The target was a bacterial 4-oxalocrotonate tautomerase domain-containing protein.

Target sequence: MPFIHIKSLPFEQPRDISEILQRITEDFSNVSGIDKQHITVTWDLLSAGHYAVAGEVSEFQPESAHPLLVEMLLPDFNSREAIGEYIKAVAESLSRHAQIPINNLFVNCHLARSGQVFDAGEMVHW

Starting nanobody, numbered sequentially along the chain: DVQLQASGGGSVQAGGSLRLSCVASQNVSSFYFMGWYRQVPGSQRERVALIAARVTKYAGSVEGRFTISRDNAKNSIYLQMNNLKPEDSAVYYCRAYDGRYYWGQGTQVTVSS

Backbone model:
């Protein structure tokens, strides 16, 4: 952890998803001070038309009305201030590198409790 | 593999201070989190302090008296323990996590009335 999961519709003008994931990892590491080896970023492309907002569907990722959906997972030892800074870091990095207006992102953060994580073959406690 | 070496324990009178050190065999900034734990005989280890990137966290019983810090140049974390109480007597362990757990050897802290 951190885990950062991105969902969007396909882009009509293609993006280099792999490069964007690498850039987000670097930007987040620089802002947070968390070493890159601990950061996971994924991007799920939804099938065309498989995303409705207010009952409206779209074939491609628009600049408005269908925000990119981002879910983060962090340990619960993080302060509210740190979580807020991390959310902003992800939003700003994603907007810049994917060329998406920052007002068309939705970012949510969930907290993992100590003793509720299994990683590298062991239960993790903090 | 990763080695953690804790030191700085000893005996002090109540109200005194001690500074514990934990030196790592790799860059301390590469760990996701590090911390200090303590254990009295017959009890589970309990977290005393945690440091992770920009965050520090303390057990309620030591908040305001203990301070965890990190010195990347010396590959070390520290625990400054002020206003020590007899209840603080324990074996203190440093810990690191980078996807695997690492524990230092214990250092004894004894606080006399």
């Amino acid at each position: 952890m951190p885990f950062i999961h991105i969902k969007s519709l396909p882009f009509e003008q293609p993006r280099d998803i792999s490069e964007i994931l690498q850039r987000i990892t670097e930007d987040f590491s620089n802002v947070s001070g968390i070493d890159k080896q601990h950061i996971t970023v994924t991007w799920d492309l939804l099938s065309a038309g498989h995303y409705a907002v207010a009952g409206e569907v779209s074939e491609f990722q628009p600049e408005s009305a269908h925000p990119l959906l981002v879910e983060m997972l962090l340990p619960d030892f993080n302060s509210r201030e740190a979580i807020g800074e991390y959310i902003k870091a992800v939003a700003e990095s994603l907007s810049r590198h994917a060329q998406i207006p920052i007002n068309n992102l939705f970012v949510n953060c969930h907290l993992a409790r100590s003793g509720q994580v299994f990683d590298a073959g062991e239960m993790v406690h903090w | 593999d990763v080695q953690l070496q804790a030191s700085g324990g000893g005996s002090v009178q109540a109200g005194g201070s001690l500074r514990l050190s934990c030196v790592a065999s790799q860059n301390v900034s590469s760990f996701y989190f590090m911390g200090w734990y303590r254990q009295v005989p017959g009890s589970q280890r309990e977290r005393v302090a945690l440091i992770a990137a920009r965050v520090t966290k303390y057990a309620g019983s030591v908040e305001g008296r203990f301070t965890i810090s990190r010195d990347n140049a010396k590959n070390s974390i520290y625990l400054q323990m002020n206003n020590l109480k007899p209840e603080d007597s324990a074996v203190y362990y440093c810990r690191a996590y980078d996807g695997r757990y690492y524990w230092g050897q214990g250092t004894q802290v004894t606080v006399s009335s």

All structures and changes in binding described here were computed, and none was measured experimentally.

The first variant combined S30L and Y32S in CDR1 with A53W in CDR2 and was predicted to impair binding. Binder Y32 had hydrogen-bonded to the backbone of target M1 and lain against M1, P2, I34, H38, P75 and F77, whereas serine made only a hydrogen bond to H38. The new leucine reached target D35, and the tryptophan spread over a patch including P2, I34, F77 and Y86, but a salt bridge from binder R54 to target E85 disappeared. Losing the tyrosine ring may have outweighed the gains, although the three effects could not be separated. The starting design remained the parent.

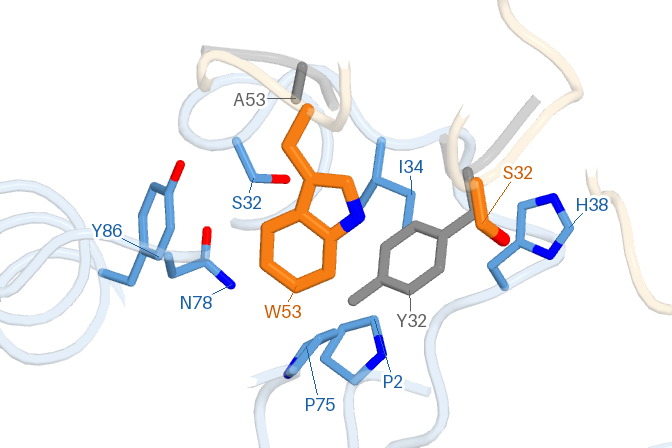
A53W and Y32S, with old side chains in gray, new ones in orange, and target residues including P2, I34, H38 and Y86 in blue. Only one of the repeated predictions is pictured each time, with dashes for its possible hydrogen bonds; the text goes by what most predictions agree on, which may be fewer bonds.

R54Y in CDR2 left predicted binding essentially unchanged and was not adopted. The arginine's salt bridge to target E85 and hydrogen bond to the V31 backbone gave way to tyrosine packing against target S32 and G33, suggesting that neither polar contact was indispensable.

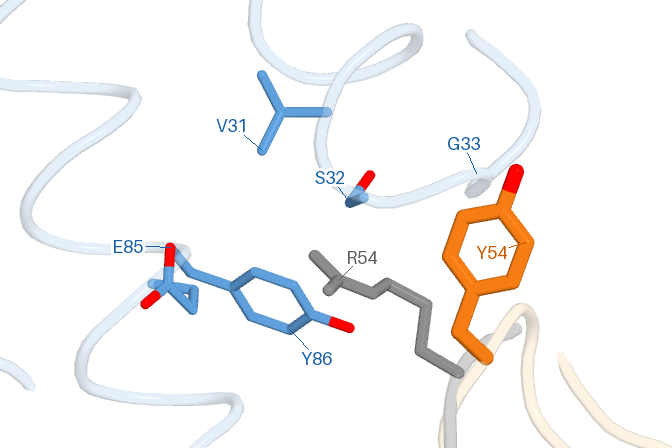
R54Y beside target V31, S32, G33, E85 and Y86.

With A53K, the modelled interaction became much weaker. The alanine had only grazed target S32, G33, I34 and Y86, and the lysine variant could not be placed reliably on the target. A long, charged side chain was probably hard to accommodate against this uncharged patch.

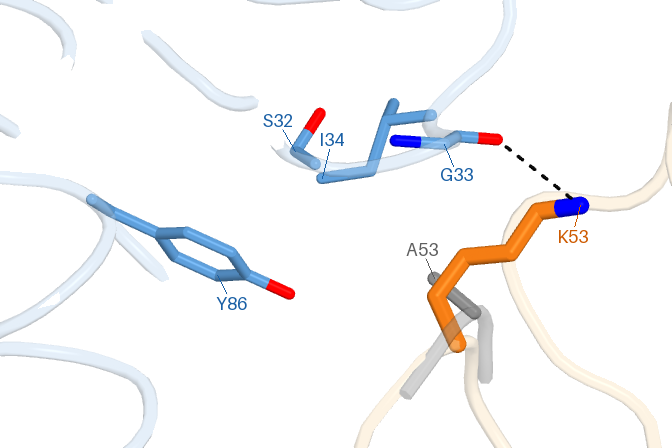
A53K with target S32, G33, I34 and Y86.

Together, Y32M, F33R and K57D were expected to reduce affinity sharply. No dependable binding mode emerged. The parent's Y32 had covered the patch around the target's N-terminus, its F33 had met target F77 and W126, and its K57 had rested on F77. Removing two aromatic rings from largely hydrophobic surroundings was a plausible cause, but no single replacement could be blamed.

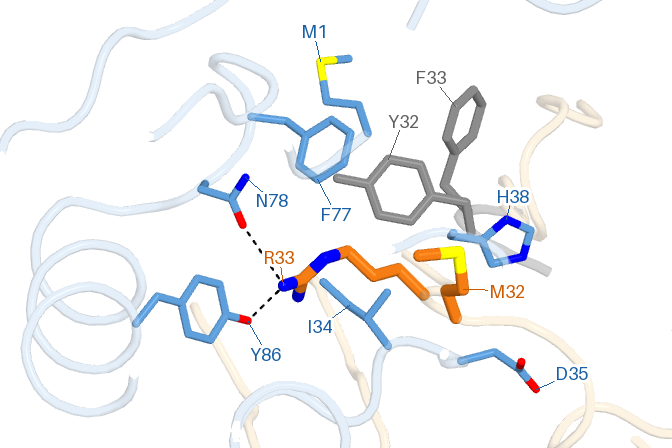
Y32M and F33R amid target residues including M1, I34, H38 and F77.

K57D alone, in CDR2, was predicted to improve binding, and this variant became the parent. The shorter aspartate only brushed target F77, and framework R47 of the binder lost its hydrogen bond to the target W126 backbone, so the contacts did not explain the gain. The result did point to the CDR1 replacements as the likelier problem in the preceding variant.

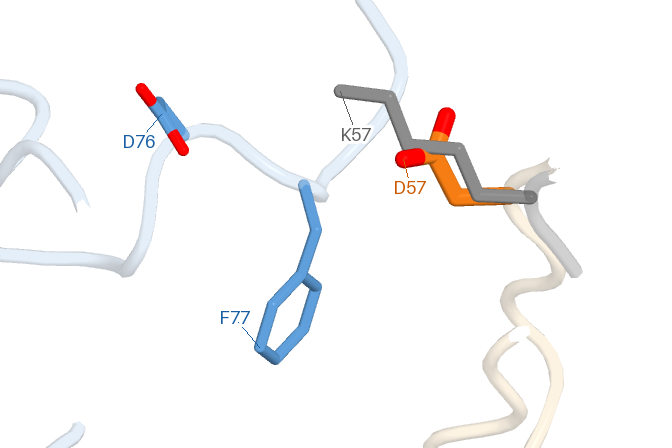
K57D near target D76 and F77.

Predicted binding was greatly reduced by Y97S in CDR3. The tyrosine had hydrogen-bonded to target D119 and leaned on V124. The variant's position on the target was uncertain, but serine, despite keeping a hydroxyl, was presumably too short to reach either partner.

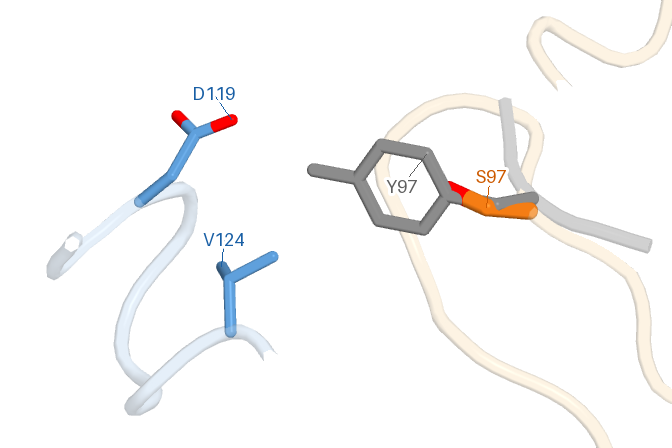
Y97S with target D119 and V124.

The CDR2 replacement L50F weakened the modelled interaction. Leucine had contacted target F77, while phenylalanine reached both F77 and W126. Binder R54 also gained contact with target Y86, but binder V55 lost its hold on F77. The larger ring may have disturbed the fit of its neighbours around that residue.

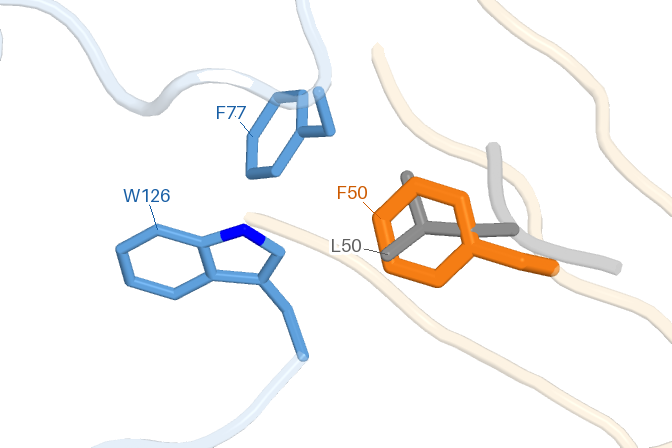
L50F beside target F77 and W126.

R54L was predicted to impair binding severely. A hydrogen bond to the target V31 backbone was exchanged for nonpolar contact with Y86, and binder A53 ceased to pack against target G33. Because tyrosine had been tolerated here without that hydrogen bond, these changes did not readily account for so large an effect.

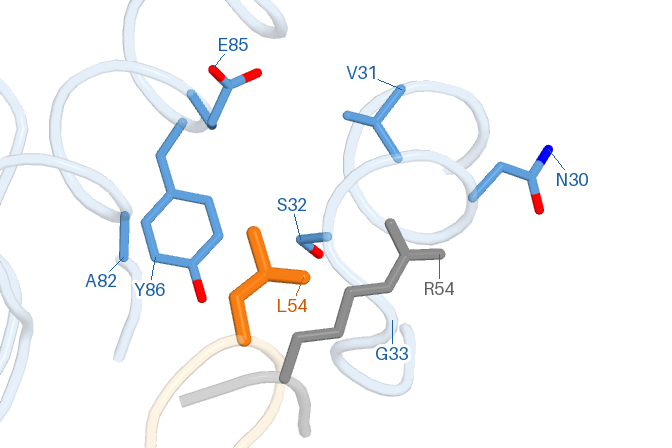
R54L among target residues including V31, S32, G33 and Y86.

A variant carrying L50M, A52Y and A53Q showed a far weaker modelled interaction. In the parent, L50 and A52 had sat against target F77, and A53 against target G33 and I34. No reliable complex was obtained for the variant. Enlarging two adjacent alanines could have crowded CDR2, though the methionine might also have contributed.

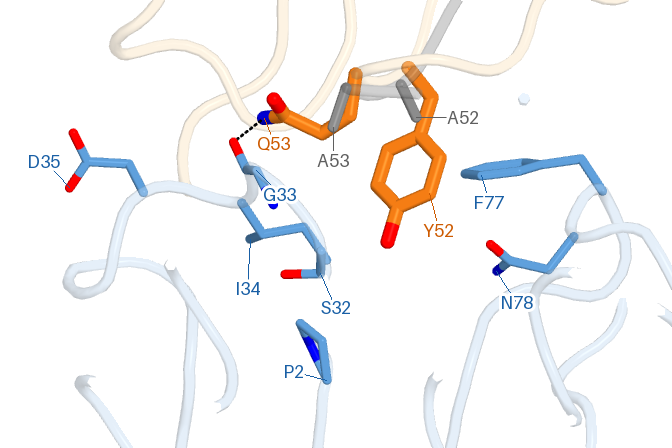
A53Q and A52Y with target residues including G33, I34 and F77.

F33Q was expected to reduce affinity markedly. The phenylalanine had packed against target F77 and W126, and without it the nanobody had no well-defined placement. A flexible, polar amide was probably a poor substitute for a ring beside two aromatic partners.

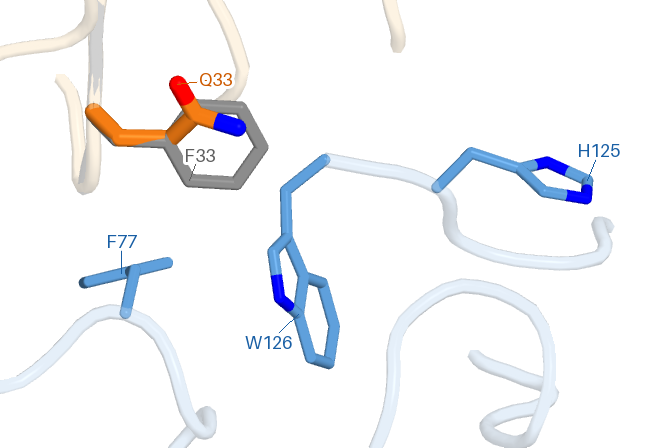
F33Q near target F77, H125 and W126.

Combining Y32D, D57E and D98E greatly reduced predicted binding. Binder D57 and D98 had made only marginal contact with target F77 and H38, respectively, whereas Y32 had been extensively engaged. The new contacts could not be assigned, but placing a small, charged aspartate beside target M1, P2, I34 and P75 seemed the likeliest of the three liabilities.

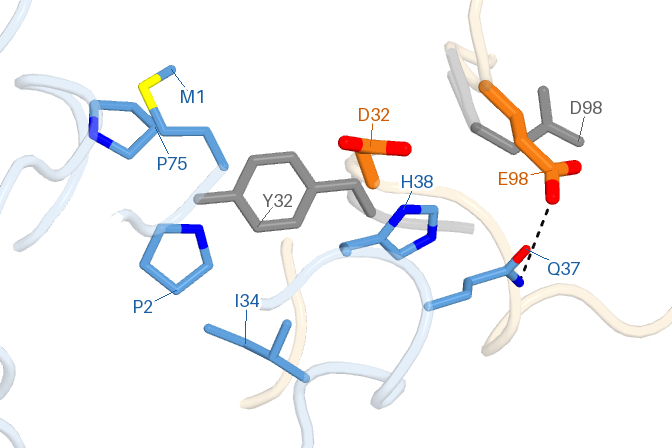
Y32D and D98E with target M1, P2, I34, Q37, H38 and P75.

Predicted binding was about the same after R95K in CDR3, and the parent was retained. Lysine preserved the arginine's hydrogen bond to the target H125 backbone, and binder R47 regained its bond to the target W126 backbone. Either long, basic side chain apparently sufficed as a donor.

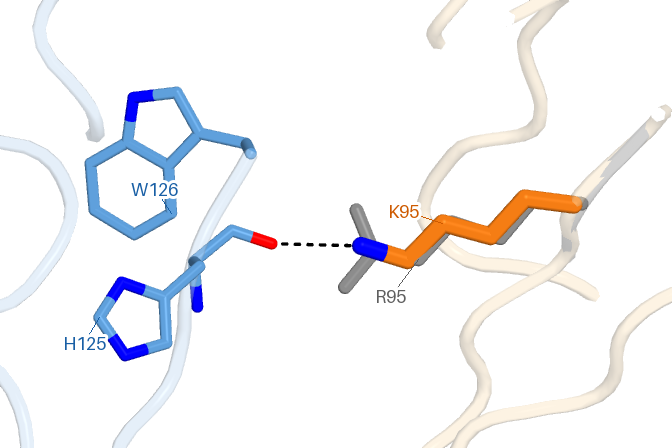
R95K beside target H125 and W126.

The modelled interaction became weaker with F31D in CDR1. Both side chains lay at the margin of the interface, scarcely meeting target H38. The variant even added contacts elsewhere, with target D35, V124 and H125, so the interface offered no clear explanation.

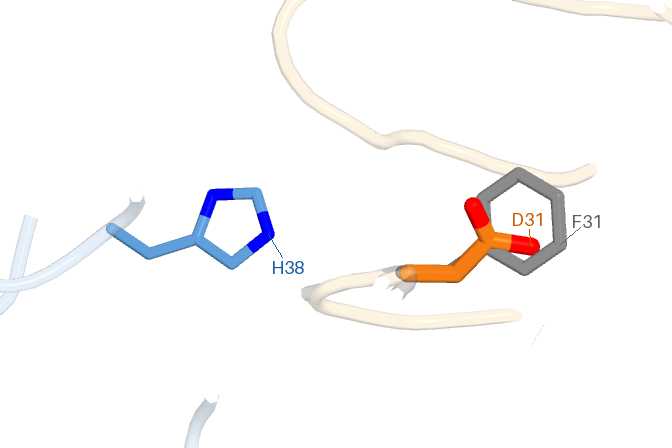
F31D and target H38.

A53G was expected to enhance affinity and was carried forward alongside K57D. Glycine gave up most of the alanine's packing against target G33 and I34. However, binder R54 gained a backbone-to-backbone hydrogen bond with target S32, and binder V55 reached target Y86. Removing the methyl group may have given CDR2 the room or flexibility to settle more favorably.

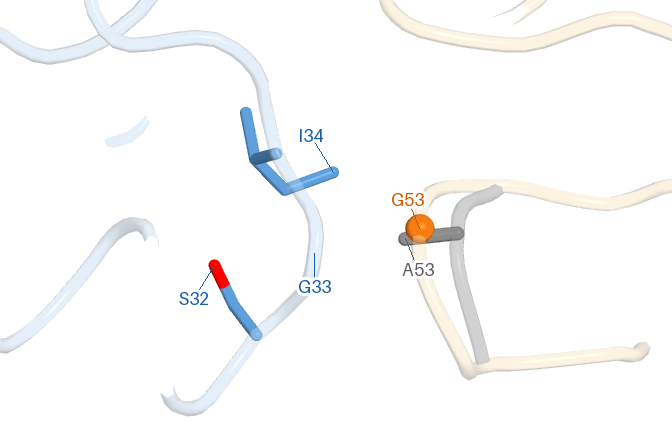
A53G with target S32, G33 and I34.

Against this new parent, Y32N, L50M and R95H were together predicted to impair binding substantially. They altered the residues facing the target's N-terminal patch, F77 and the H125 backbone, respectively, and left the binding geometry unresolved. The result was again consistent with a need for the ring at binder position 32, although the shorter histidine or the methionine could have shared responsibility.

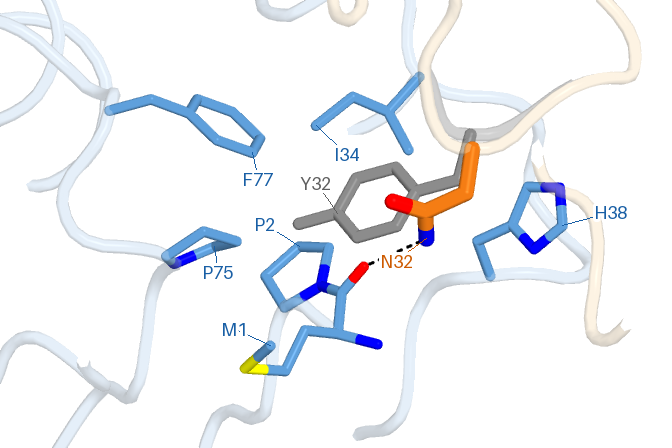
Y32N among target M1, P2, I34, H38, P75 and F77.

With F33Y, R54V and Y101S, predicted binding improved, and all three entered the parent. Binder Y33 kept the aromatic contacts with target F77 and W126. V54 lost the arginine's hydrogen bonds to the target N30 and V31 backbones, but kept the backbone bond and packing with S32 and added contact with Y86. In CDR3, Y101 had touched target V124 and bonded to the M123 and H125 backbones, whereas serine made no persistent contact. Binder Y97 also lost its bond to target D119. Compact, branched valine may have suited the loop better than leucine had, particularly next to G53, but its contribution was not isolated.

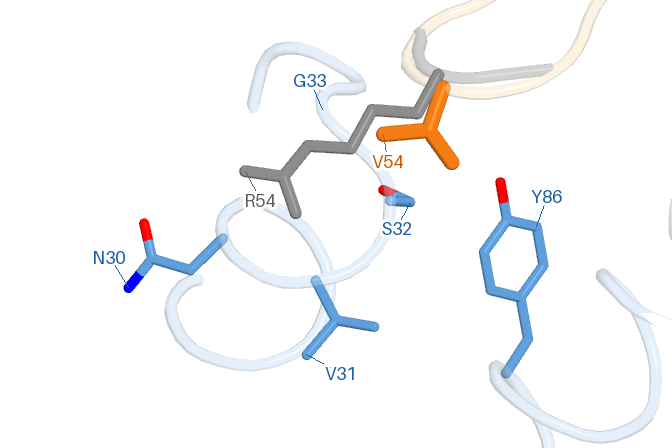
R54V beside target N30, V31, S32, G33 and Y86.

F31I made no appreciable difference to predicted binding and was not kept. Like phenylalanine, isoleucine only skimmed target H38, while binder Y32 lost contact with target P75. Taken with the aspartate result, this suggested that position 31 preferred a hydrophobic residue, perhaps to support CDR1 itself.

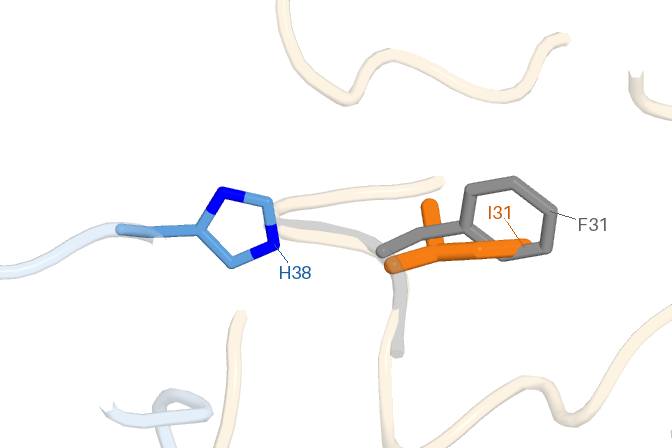
F31I and target H38.

The best design overall carried F33Y, A53G, R54V, K57D and Y101S. Its interface was modelled with confidence, and its predicted binding was much improved over that of the starting nanobody.

Final sequence: DVQLQASGGGSVQAGGSLRLSCVASQNVSSFYYMGWYRQVPGSQRERVALIAGVVTDYAGSVEGRFTISRDNAKNSIYLQMNNLKPEDSAVYYCRAYDGRSYWGQGTQVTVSS

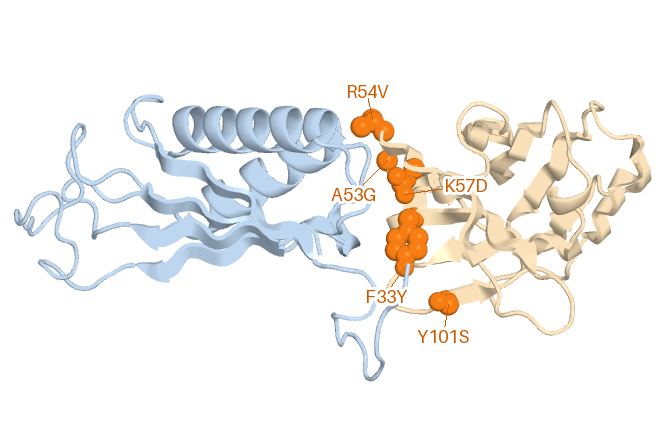
The whole final complex, with the target in pale blue, the binder in pale orange, and side chains that differ from the start as orange spheres.

Overall, the predictions favored two aromatic residues in CDR1: tyrosine at binder position 32, against target M1, P2, I34, H38 and P75, and phenylalanine or tyrosine at 33, against target F77 and W126. The case for Y32 rested on its contacts and on combined replacements only. Around target F77, they favored modestly sized side chains, namely binder L50, A52 and V55, with aspartate preferred over lysine at 57. Glycine was best at 53, and valine at 54, as part of a combination, fitted against target S32 and Y86. The target's C-terminal segment was held by binder Y97 on V124, by arginine or lysine at binder position 95 bonding to the H125 backbone, and by binder R47 at W126. Binder Y101 appeared dispensable in the final context.

The predictions argued against removing the rings at binder positions 32, 33 or 97, enlarging position 53, or introducing aspartate at 31, phenylalanine at 50 or leucine at 54. Added contacts alone were a poor guide, and the favored design paired its aromatic anchors with a CDR2 of compact side chains.